# Recognition of RepB by an antibody Fv

A lone tryptophan sat in a loop of the binding site on the target, the plasmid replication protein RepB from Vibrionales. Together with neighbouring helix and strand residues, it surrounded a phenylalanine from the heavy chain of the starting antibody. All structures and binding effects described here were computed and, however plausible, were never measured.

Target sequence: MLLREFKEHFGRGDLKAAIGVIPPGTNGYYLLVKSHKWGVNSFLESDRKMQPRVFKSQQALLNAAKAIGFPYQEIDIQHL

Starting design: VH: QVQLQESGPGLVKPSQTLSLTCSFSGFSFSPGDDLIGWIRQPSGKGLEWLAYIYSDGDTYYNPSLKSRLTISKDTSKNQVSLKITSVTAADTAVYFCARRPFGLLQYWGQGTLVTVSS VL: DIQMTQSTSSLSASVGDRVTITCRASQRVDIMLAWYQQKPGKAVKLLIYYVKFLKSGVPSRFSGSGSGTDYTLTISSLQQEDFATYFCQQSYQGPWTFGQGTKLEIK

Modelled complex:
Amino acid sequence: MLLREFKEHFGRGDLKAAIGVIPPGTNGYYLLVKSHKWGVNSFLESDRKMQPRVFKSQQALLNAAKAIGFPYQEIDIQHL
Amino acid sequence: QVQLQESGPGLVKPSQTLSLTCSFSGFSFSPGDDLIGWIRQPSGKGLEWLAYIYSDGDTYYNPSLKSRLTISKDTSKNQVSLKITSVTAADTAVYFCARRPFGLLQYWGQGTLVTVSS
Amino acid sequence: DIQMTQSTSSLSASVGDRVTITCRASQRVDIMLAWYQQKPGKAVKLLIYYVKFLKSGVPSRFSGSGSGTDYTLTISSLQQEDFATYFCQQSYQGPWTFGQGTKLEIK
């Protein structure tokens, strides 16, 4: 999903959490946003490229979670 | 309950314009919804994504077909429409509309068959 | 474009069998892979997203695995309602592309 869409859902109370994810064999972070209501979770995407946004640092990942609306001081990271 | 239903002409002659309508219920397609898109399946073949429209009106087209495609929405009617110009036999397929409310194609219509034949 | 290949177009199996369906990407798709179930005259159903996560309400007999370019869907104990066509889809890079499908038929 796009950042602007996550911001709308955050404002509605639809979002449960955001975490950082490191997939096997990758050199970067993805932002996974968890929902209350669709039975699925979604990665933050690059605008109009139909691609997941890859973050190079935990700080950039945290800044994206804050931009959605999450009041985080740090972000949990999970290896997949 | 979220539902999508495709409607189309069933039969279209070559060189004509194919018009498809996706009628939906159980959501308003307002800001915070992701997108609705069109996917087709020729007989015995794989699925091909055609176009999608975001709830804010932004569109994306499959580059191989972009010159022939127009996607639009009418939120007052709960409809998303697709037009395909200059159809040929290669456009014969089952056409699906699908909704991606949270980054994944979770809701699909049952599909409508369109045959392009003289 | 990323091509998705399901090398097996159909499989025959019996109720209670363990079934594995494969999908290969022409380049890496990381975890941006989903599995769908298609039955004639019915809406397509999302089963698994991001390789291994079950959509809410999908039976636990469905599982997914894989990394890099090679991915699998497994049904651990086939039920009568599981006879359908299964296809993979990548969402790593637009345009999003689908495998050709694997039809699971009753033996």
């Amino acid at each position: 999903m796009l950042l602007r869409e996550f911001k709308e859902h955050f404002g509605r109370g639809d979002l449960k959490a955001a975490i950082g994810v490191i997939p096997p064999g990758t050199n970067g972070y993805y932002l996974l946003v968890k929902s209350h209501k669709w039975g699925v979770n979604s990665f933050l995407e690059s605008d109009r490229k139909m691609q997941p946004r890859v973050f190079k640092s935990q700080q950039a990942l945290l800044n994206a979670a804050k931009a959605i609306g999450f009041p985080y001081q740090e972000i949990d990271i999970q290896h997949l | 309950q979220v539902q999508l239903q495709e409607s189309g002409p069933g039969l279209v002659k070559p060189s004509q314009t194919l018009s498809l309508t996706c009628s939906f219920s159980g959501f308003s397609f307002s800001p915070g919804d992701d997108l609705i898109g069109w996917i087709r399946q020729p007989s015995g073949k794989g699925l091909e994504w055609l176009a999608y429209i975001y709830s804010d009106g932004d569109t994306y087209y499959n580059p191989s077909l972009k010159s022939r495609l127009t996607i639009s929405k009418d939120t007052s009617k709960n409809q998303v429409s697709l037009k395909i110009t200059s159809v040929t036999a290669a456009d014969t397929a089952v056409y699906f509309c699908a909704r991606r409310p949270f980054g994944l194609l979770q809701y699909w219509g049952q599909g409508t068959l369109v045959t392009v034949s003289s | 474009d990323i091509q998705m290949t399901q090398s097996t177009s159909s499989l025959s199996a019996s109720v209670g069998d363990r079934v594995t369906i494969t999908c290969r990407a022409s380049q890496r798709v990381d975890i941006m892979l989903a599995w769908y179930q298609q039955k004639p005259g019915k809406a397509v159903k999302l089963l698994i997203y991001y390789v291994k996560f079950l959509k809410s309400g999908v039976p636990s007999r469905f599982s997914g695995s894989g990394s890099g370019t090679d991915y699998t869907l497994t049904i651990s104990s086939l039920q009568q309602e599981d006879f359908a066509t299964y296809f993979c889809q990548q969402s790593y890079q637009g345009p999003w592309t689908f495998g050709q499908g694997t039809k699971l038929e009753i033996k």

Numbering is sequential along each chain. Antibody residues are marked heavy or light, and all others belong to the target.

## The central pocket and the heavy-chain rim

Round 1 combined heavy Phe102→Met and Gly103→Ala in CDR-H3 with light Tyr50→Phe in CDR-L2. The phenylalanine filled a pocket that included Phe6, His9, Leu15 and Trp38, the glycine grazed Ser42, and the tyrosine hydrogen-bonded to the Phe43 backbone. Predicted affinity fell relative to the starting design. Heavy Ala103 rested on Ser42, but heavy Met102 missed His9 and Leu15, and light Phe50 lacked the bonding hydroxyl. Either loss could have been responsible.

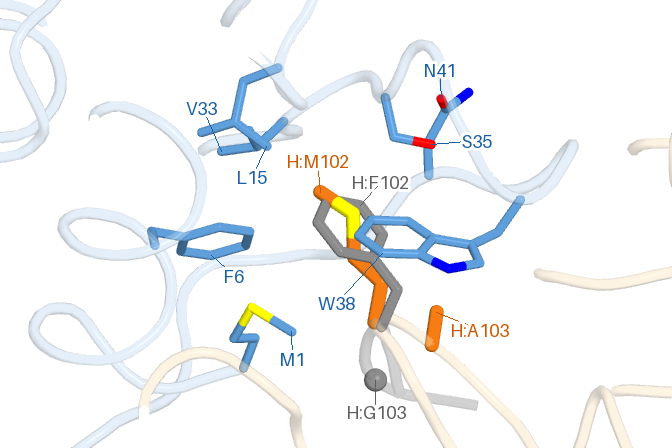
Heavy Phe102→Met and Gly103→Ala near Phe6, Leu15 and Trp38, with old side chains gray, new ones orange and target residues blue. These views use one predicted model apiece and draw its polar contacts as dashes; the description keeps to bonds found in a majority of the models.

Round 2 made heavy Asp58→Gln in CDR-H2, where the aspartate formed a salt bridge with Arg48. Modelled binding strength seemed level with the starting design, which was retained. The glutamine hydrogen-bonded to Arg4, perhaps offsetting the lost charge pair.

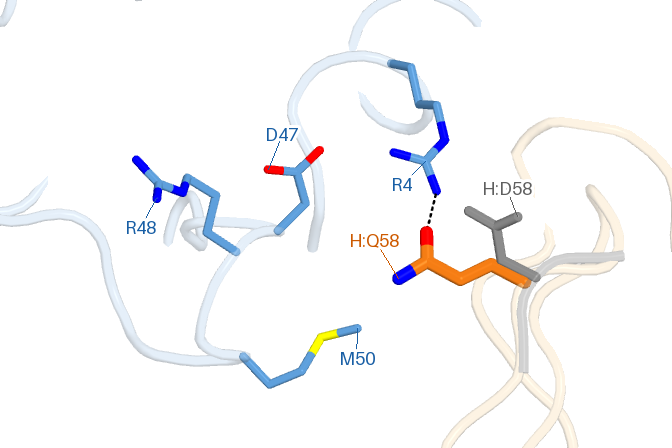
Heavy Asp58→Gln with Arg4, Asp47 and Arg48.

Round 3 paired heavy Gly32→Asp in CDR-H1 with light Arg28→His in CDR-L1. The glycine's backbone bonded to His9, and the arginine brushed Thr26. The pair helped predicted binding and was carried forward. Heavy Asp32 lay against His9, while light His28 made no lasting contact. Light-chain packing shifted toward Tyr30, Leu32 and Leu80, so the benefit may have been indirect.

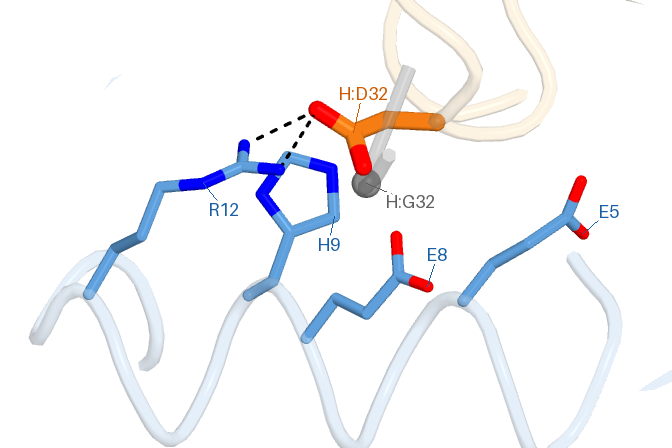
Heavy Gly32→Asp with Glu8, His9 and Arg12.

Round 4 introduced heavy Asp56→Tyr, Tyr60→Arg and Gly103→Tyr. In CDR-H2, the aspartate paired with Arg48 and the tyrosine skimmed it, while the glycine lay by Met1 and Ser42. The variant was expected to bind less tightly than the best design so far. Heavy Tyr103 bonded to the Asn41 backbone, but the other new residues found no steady partner. Both salt bridges to Arg48 disappeared, a plausible cost of making this loop less acidic.

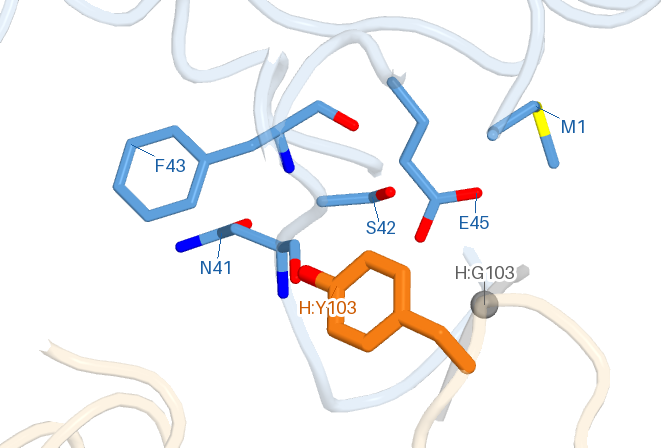
Heavy Gly103→Tyr with Met1, Asn41 and Ser42.

## The Phe43 face and the helix edge

Round 5 made heavy Gln106→Met with light Met32→Trp and Tyr50→Trp. The original residues touched Val40, Pro52 and the strand surface around Phe43, respectively. Predicted affinity fell sharply relative to the best design so far. The variant could not be placed reliably on the target, so crowding by the two bulky indoles remained a conjecture.

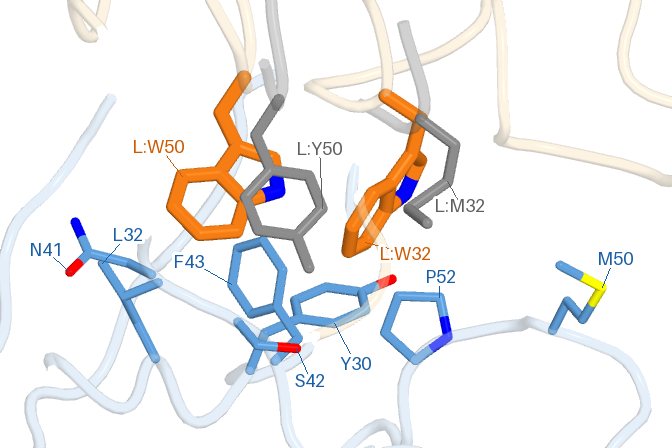
Light Tyr50→Trp and Met32→Trp with Leu32, Phe43 and Pro52.

Round 6 joined heavy Ser30→Thr to light Ile31→Leu and Ser91→Arg. Heavy Ser30 had no steady contact, the isoleucine lay on Tyr30, Phe43 and Leu80, and light Ser91 in CDR-L3 grazed Met50. Modelled binding strength seemed higher than for the best design so far, and all three were kept. Light Leu31 also reached Pro23 and Pro24, and light Arg91 leaned on Met50 and took over the Glu45 salt bridge from heavy Arg100. Heavy Thr30 stayed clear of the target, though heavy Asp33 gained a bond to His9. Fuller nonpolar packing may have helped, but no substitution was tested alone.

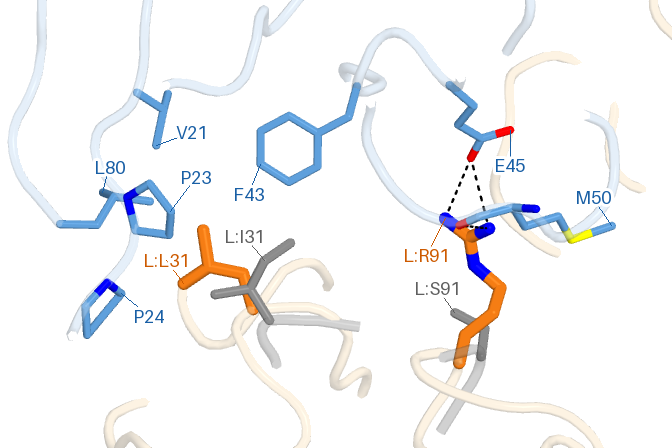
Light Ile31→Leu and Ser91→Arg with Pro23, Pro24, Glu45 and Met50.

Round 7 tried the reversal heavy Asp32→Gly, removing a carboxylate that now lay near the similarly charged Glu8. This neither helped nor hurt predicted binding, and the aspartate stayed. The glycine only brushed Glu5 and Arg48, and heavy Asp33 lost its packing against His9. Relief of repulsion may have balanced that loss.

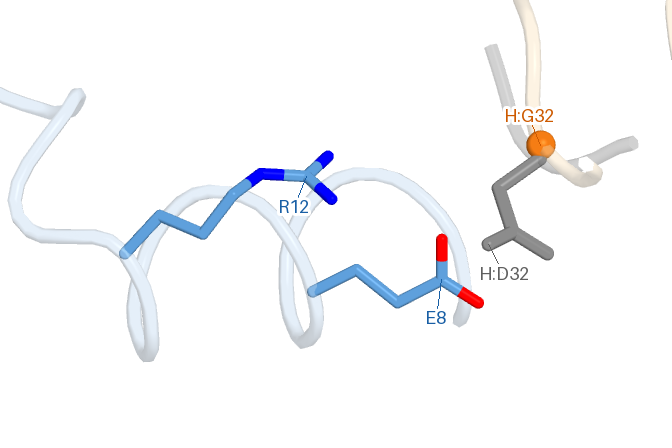
Heavy Asp32→Gly with Glu8 and Arg12.

Round 8 made light Tyr50→Met and Tyr92→Gln. The first tyrosine covered Leu32, Ser42 and Phe43, and the second bonded through its backbone to Gln51. The variant was expected to bind far less tightly than the best design so far. Light Met50 preserved the packing without the bond to the Phe43 backbone, and light Gln92 made only glancing contact. Losing both hydrogen bonds probably outweighed new polar contacts from the heavy chain.

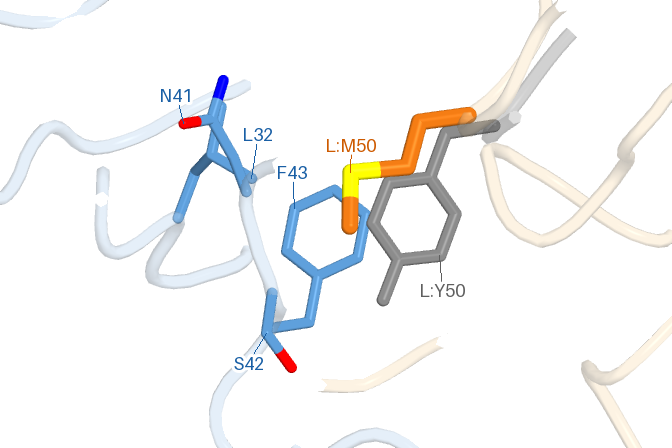
Light Tyr50→Met with Leu32, Ser42 and Phe43.

Round 9 combined heavy Asp32→Lys and Tyr54→Glu with light Phe53→Arg. The aspartate lay near Glu8, the tyrosine against Arg48, and the phenylalanine on Leu32 and Leu80. Computed affinity dropped far below that of the best design so far. No dependable arrangement of the complex emerged, so contacts could not explain the result, although placing a charge against two leucines may have been costly.

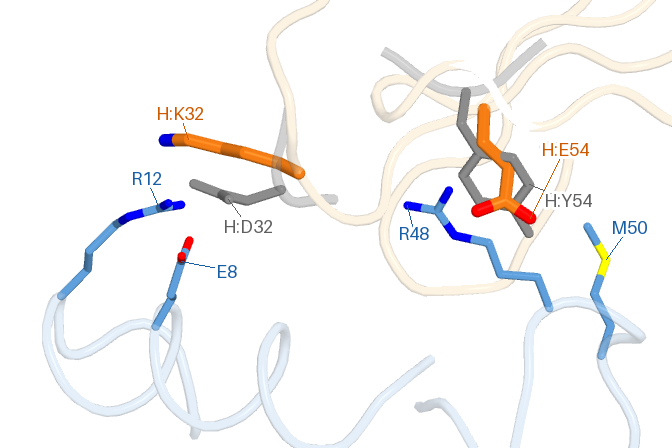
Heavy Asp32→Lys and Tyr54→Glu, overlaid on the earlier design's pose, with Glu8, Arg12 and Arg48.

Round 10 made light Tyr50→Trp and Leu54→Thr in CDR-L2. The tyrosine bonded to the Phe43 backbone, while the leucine scarcely reached Gly39. Modelled binding seemed weaker than for the best design so far. Light Trp50 bonded to the Asn41 backbone instead and gave up Leu32 and Ser42, and light Thr54 had no steady partner. The larger ring apparently could not reproduce the fit of tyrosine, though the threonine may also have contributed.

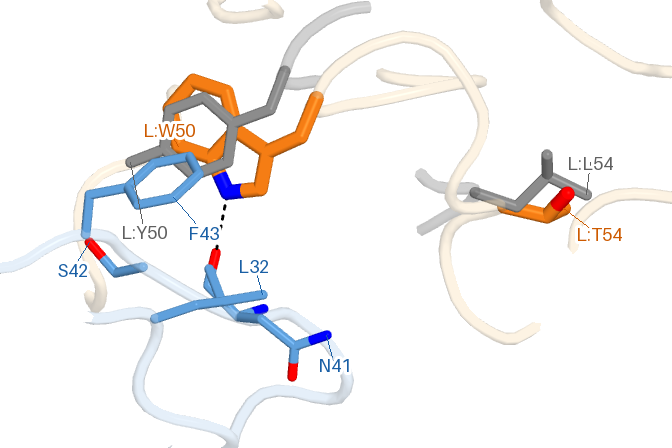
Light Tyr50→Trp and Leu54→Thr with Leu32, Asn41 and Phe43.

## Around Met50 and the Trp38 loop

Round 11 tested light Arg91→Asn, replacing the residue that paired with Glu45 and leaned on Met50. This left predicted binding about the same, and the arginine was retained. The asparagine hardly touched Met50, but heavy Arg100 resumed the Glu45 salt bridge. The light-chain arginine thus appeared dispensable to the gain in round 6.

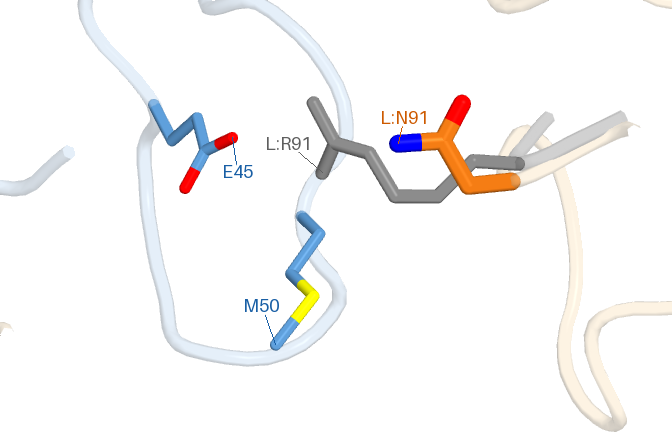
Light Arg91→Asn with Glu45 and Met50.

Round 12 paired heavy Asp33→Gln with the framework substitution light Tyr49→Gln. The aspartate touched Met1 and bonded to His9, while the tyrosine covered Val40 and bonded to both the backbone and side chain of Asn41. The variant was expected to bind less tightly than the best design so far. Heavy Gln33 bonded to Glu8 and Arg12 instead, and light Gln49 lost the bond to the Asn41 side chain. The original bonds may have mattered more than the salt bridges gained elsewhere.

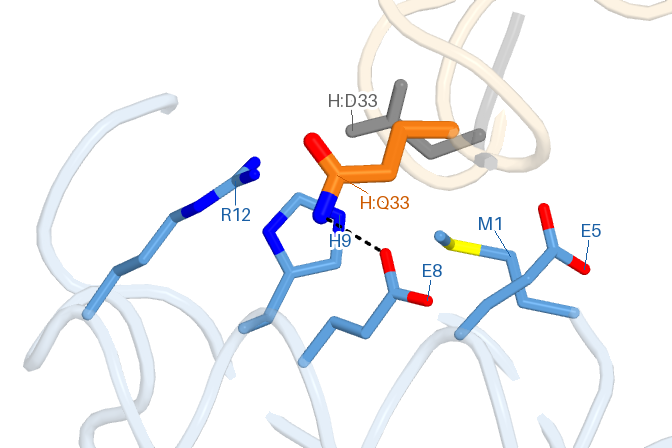
Heavy Asp33→Gln with Glu8, His9 and Arg12.

Round 13 made heavy Phe102→Asp alone, at the ring enclosed by Phe6, Leu15, Trp38 and their neighbours. Predicted affinity fell relative to the best design so far. The aspartate touched only Met1. A short, charged side chain presumably left the largely nonpolar pocket unfilled and was costly to strip of water.

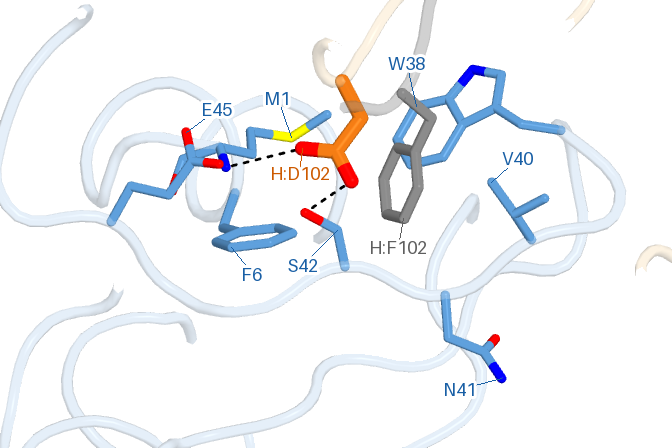
Heavy Phe102→Asp with Met1, Phe6 and Trp38.

Round 14 combined heavy Tyr54→Gln with light Met32→Leu. The tyrosine rested on Arg48, and the methionine on Phe43 and Pro52. Modelled binding strength seemed level with the best design so far, and neither was adopted. Heavy Gln54 grazed Met50, and light Leu32 kept only Pro52. New bonds from heavy Asp32 to Arg4 and from the heavy Phe102 backbone to Ser42 may have compensated.

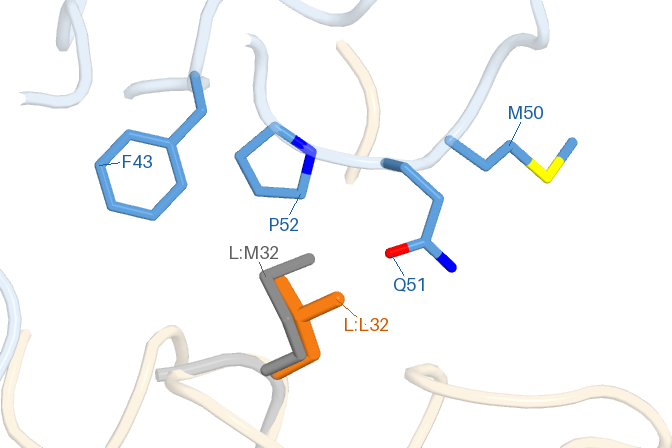
Light Met32→Leu with Phe43 and Pro52.

Round 15 made heavy Leu104→Gln in CDR-H3, where the leucine lay against Val40. The substitution helped predicted binding and was kept. The glutamine held on to Val40 and added a hydrogen bond to the Asn41 backbone. Heavy Phe102 also reached Val33 and Lys34, although light Arg91 lost its salt bridge. The amide probably suited this position because it could satisfy a backbone group without sacrificing packing.

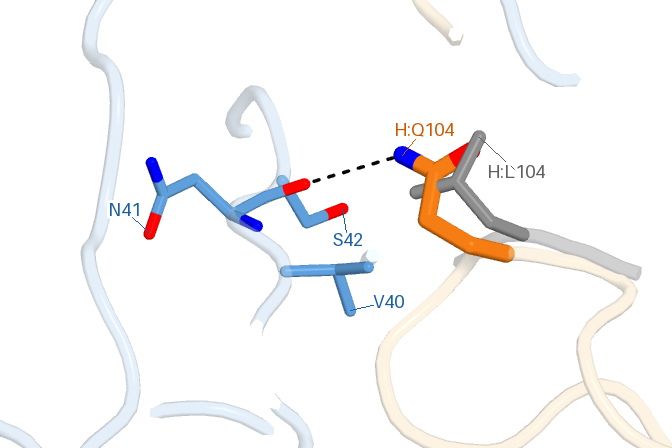
Heavy Leu104→Gln with Val40, Asn41 and Ser42.

## The interface as a whole

The best design overall came from round 15 and was predicted to bind far better than the start. It carried heavy Ser30→Thr, Gly32→Asp and Leu104→Gln, with light Arg28→His, Ile31→Leu and Ser91→Arg.

Final design: VH: QVQLQESGPGLVKPSQTLSLTCSFSGFSFTPDDDLIGWIRQPSGKGLEWLAYIYSDGDTYYNPSLKSRLTISKDTSKNQVSLKITSVTAADTAVYFCARRPFGQLQYWGQGTLVTVSS VL: DIQMTQSTSSLSASVGDRVTITCRASQHVDLMLAWYQQKPGKAVKLLIYYVKFLKSGVPSRFSGSGSGTDYTLTISSLQQEDFATYFCQQRYQGPWTFGQGTKLEIK

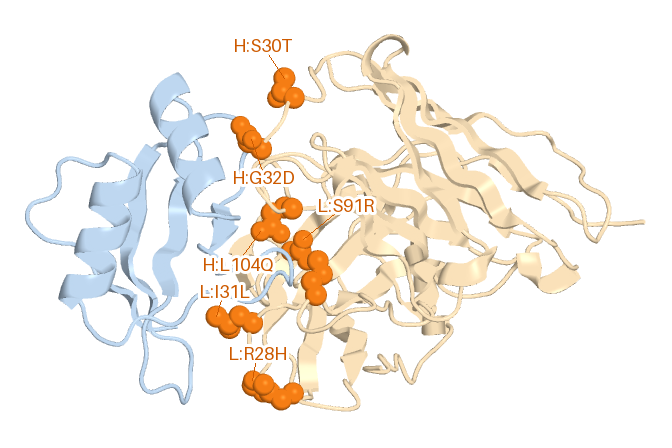
The final complex, with the target pale blue, the antibody pale orange and side chains that differ from the start as orange spheres.

The predictions favored a nonpolar anchor flanked by hydrogen bonds to the target's backbone. Phenylalanine at heavy 102 filled the Trp38 pocket, and glutamine at heavy 104 bonded to Asn41, both preferences supported by single substitutions. Tyrosines at light 49 and 50 combined packing with bonds to Asn41 and Phe43, leucine at light 31 covered the patch around Pro23 and Leu80, and aspartate at heavy 33 held His9. Those preferences rested on combined substitutions, as did the case for keeping an acidic partner for Arg48 in CDR-H2.

Heavy 32 and 58 and light 91 each tolerated an uncharged replacement, suggesting that individual rim charges mattered less. The predictions argued against putting a carboxylate in the pocket and, less directly, against replacing light Tyr50, crowding the Phe43 face with tryptophans, or exchanging contacting aromatic rings for charged side chains.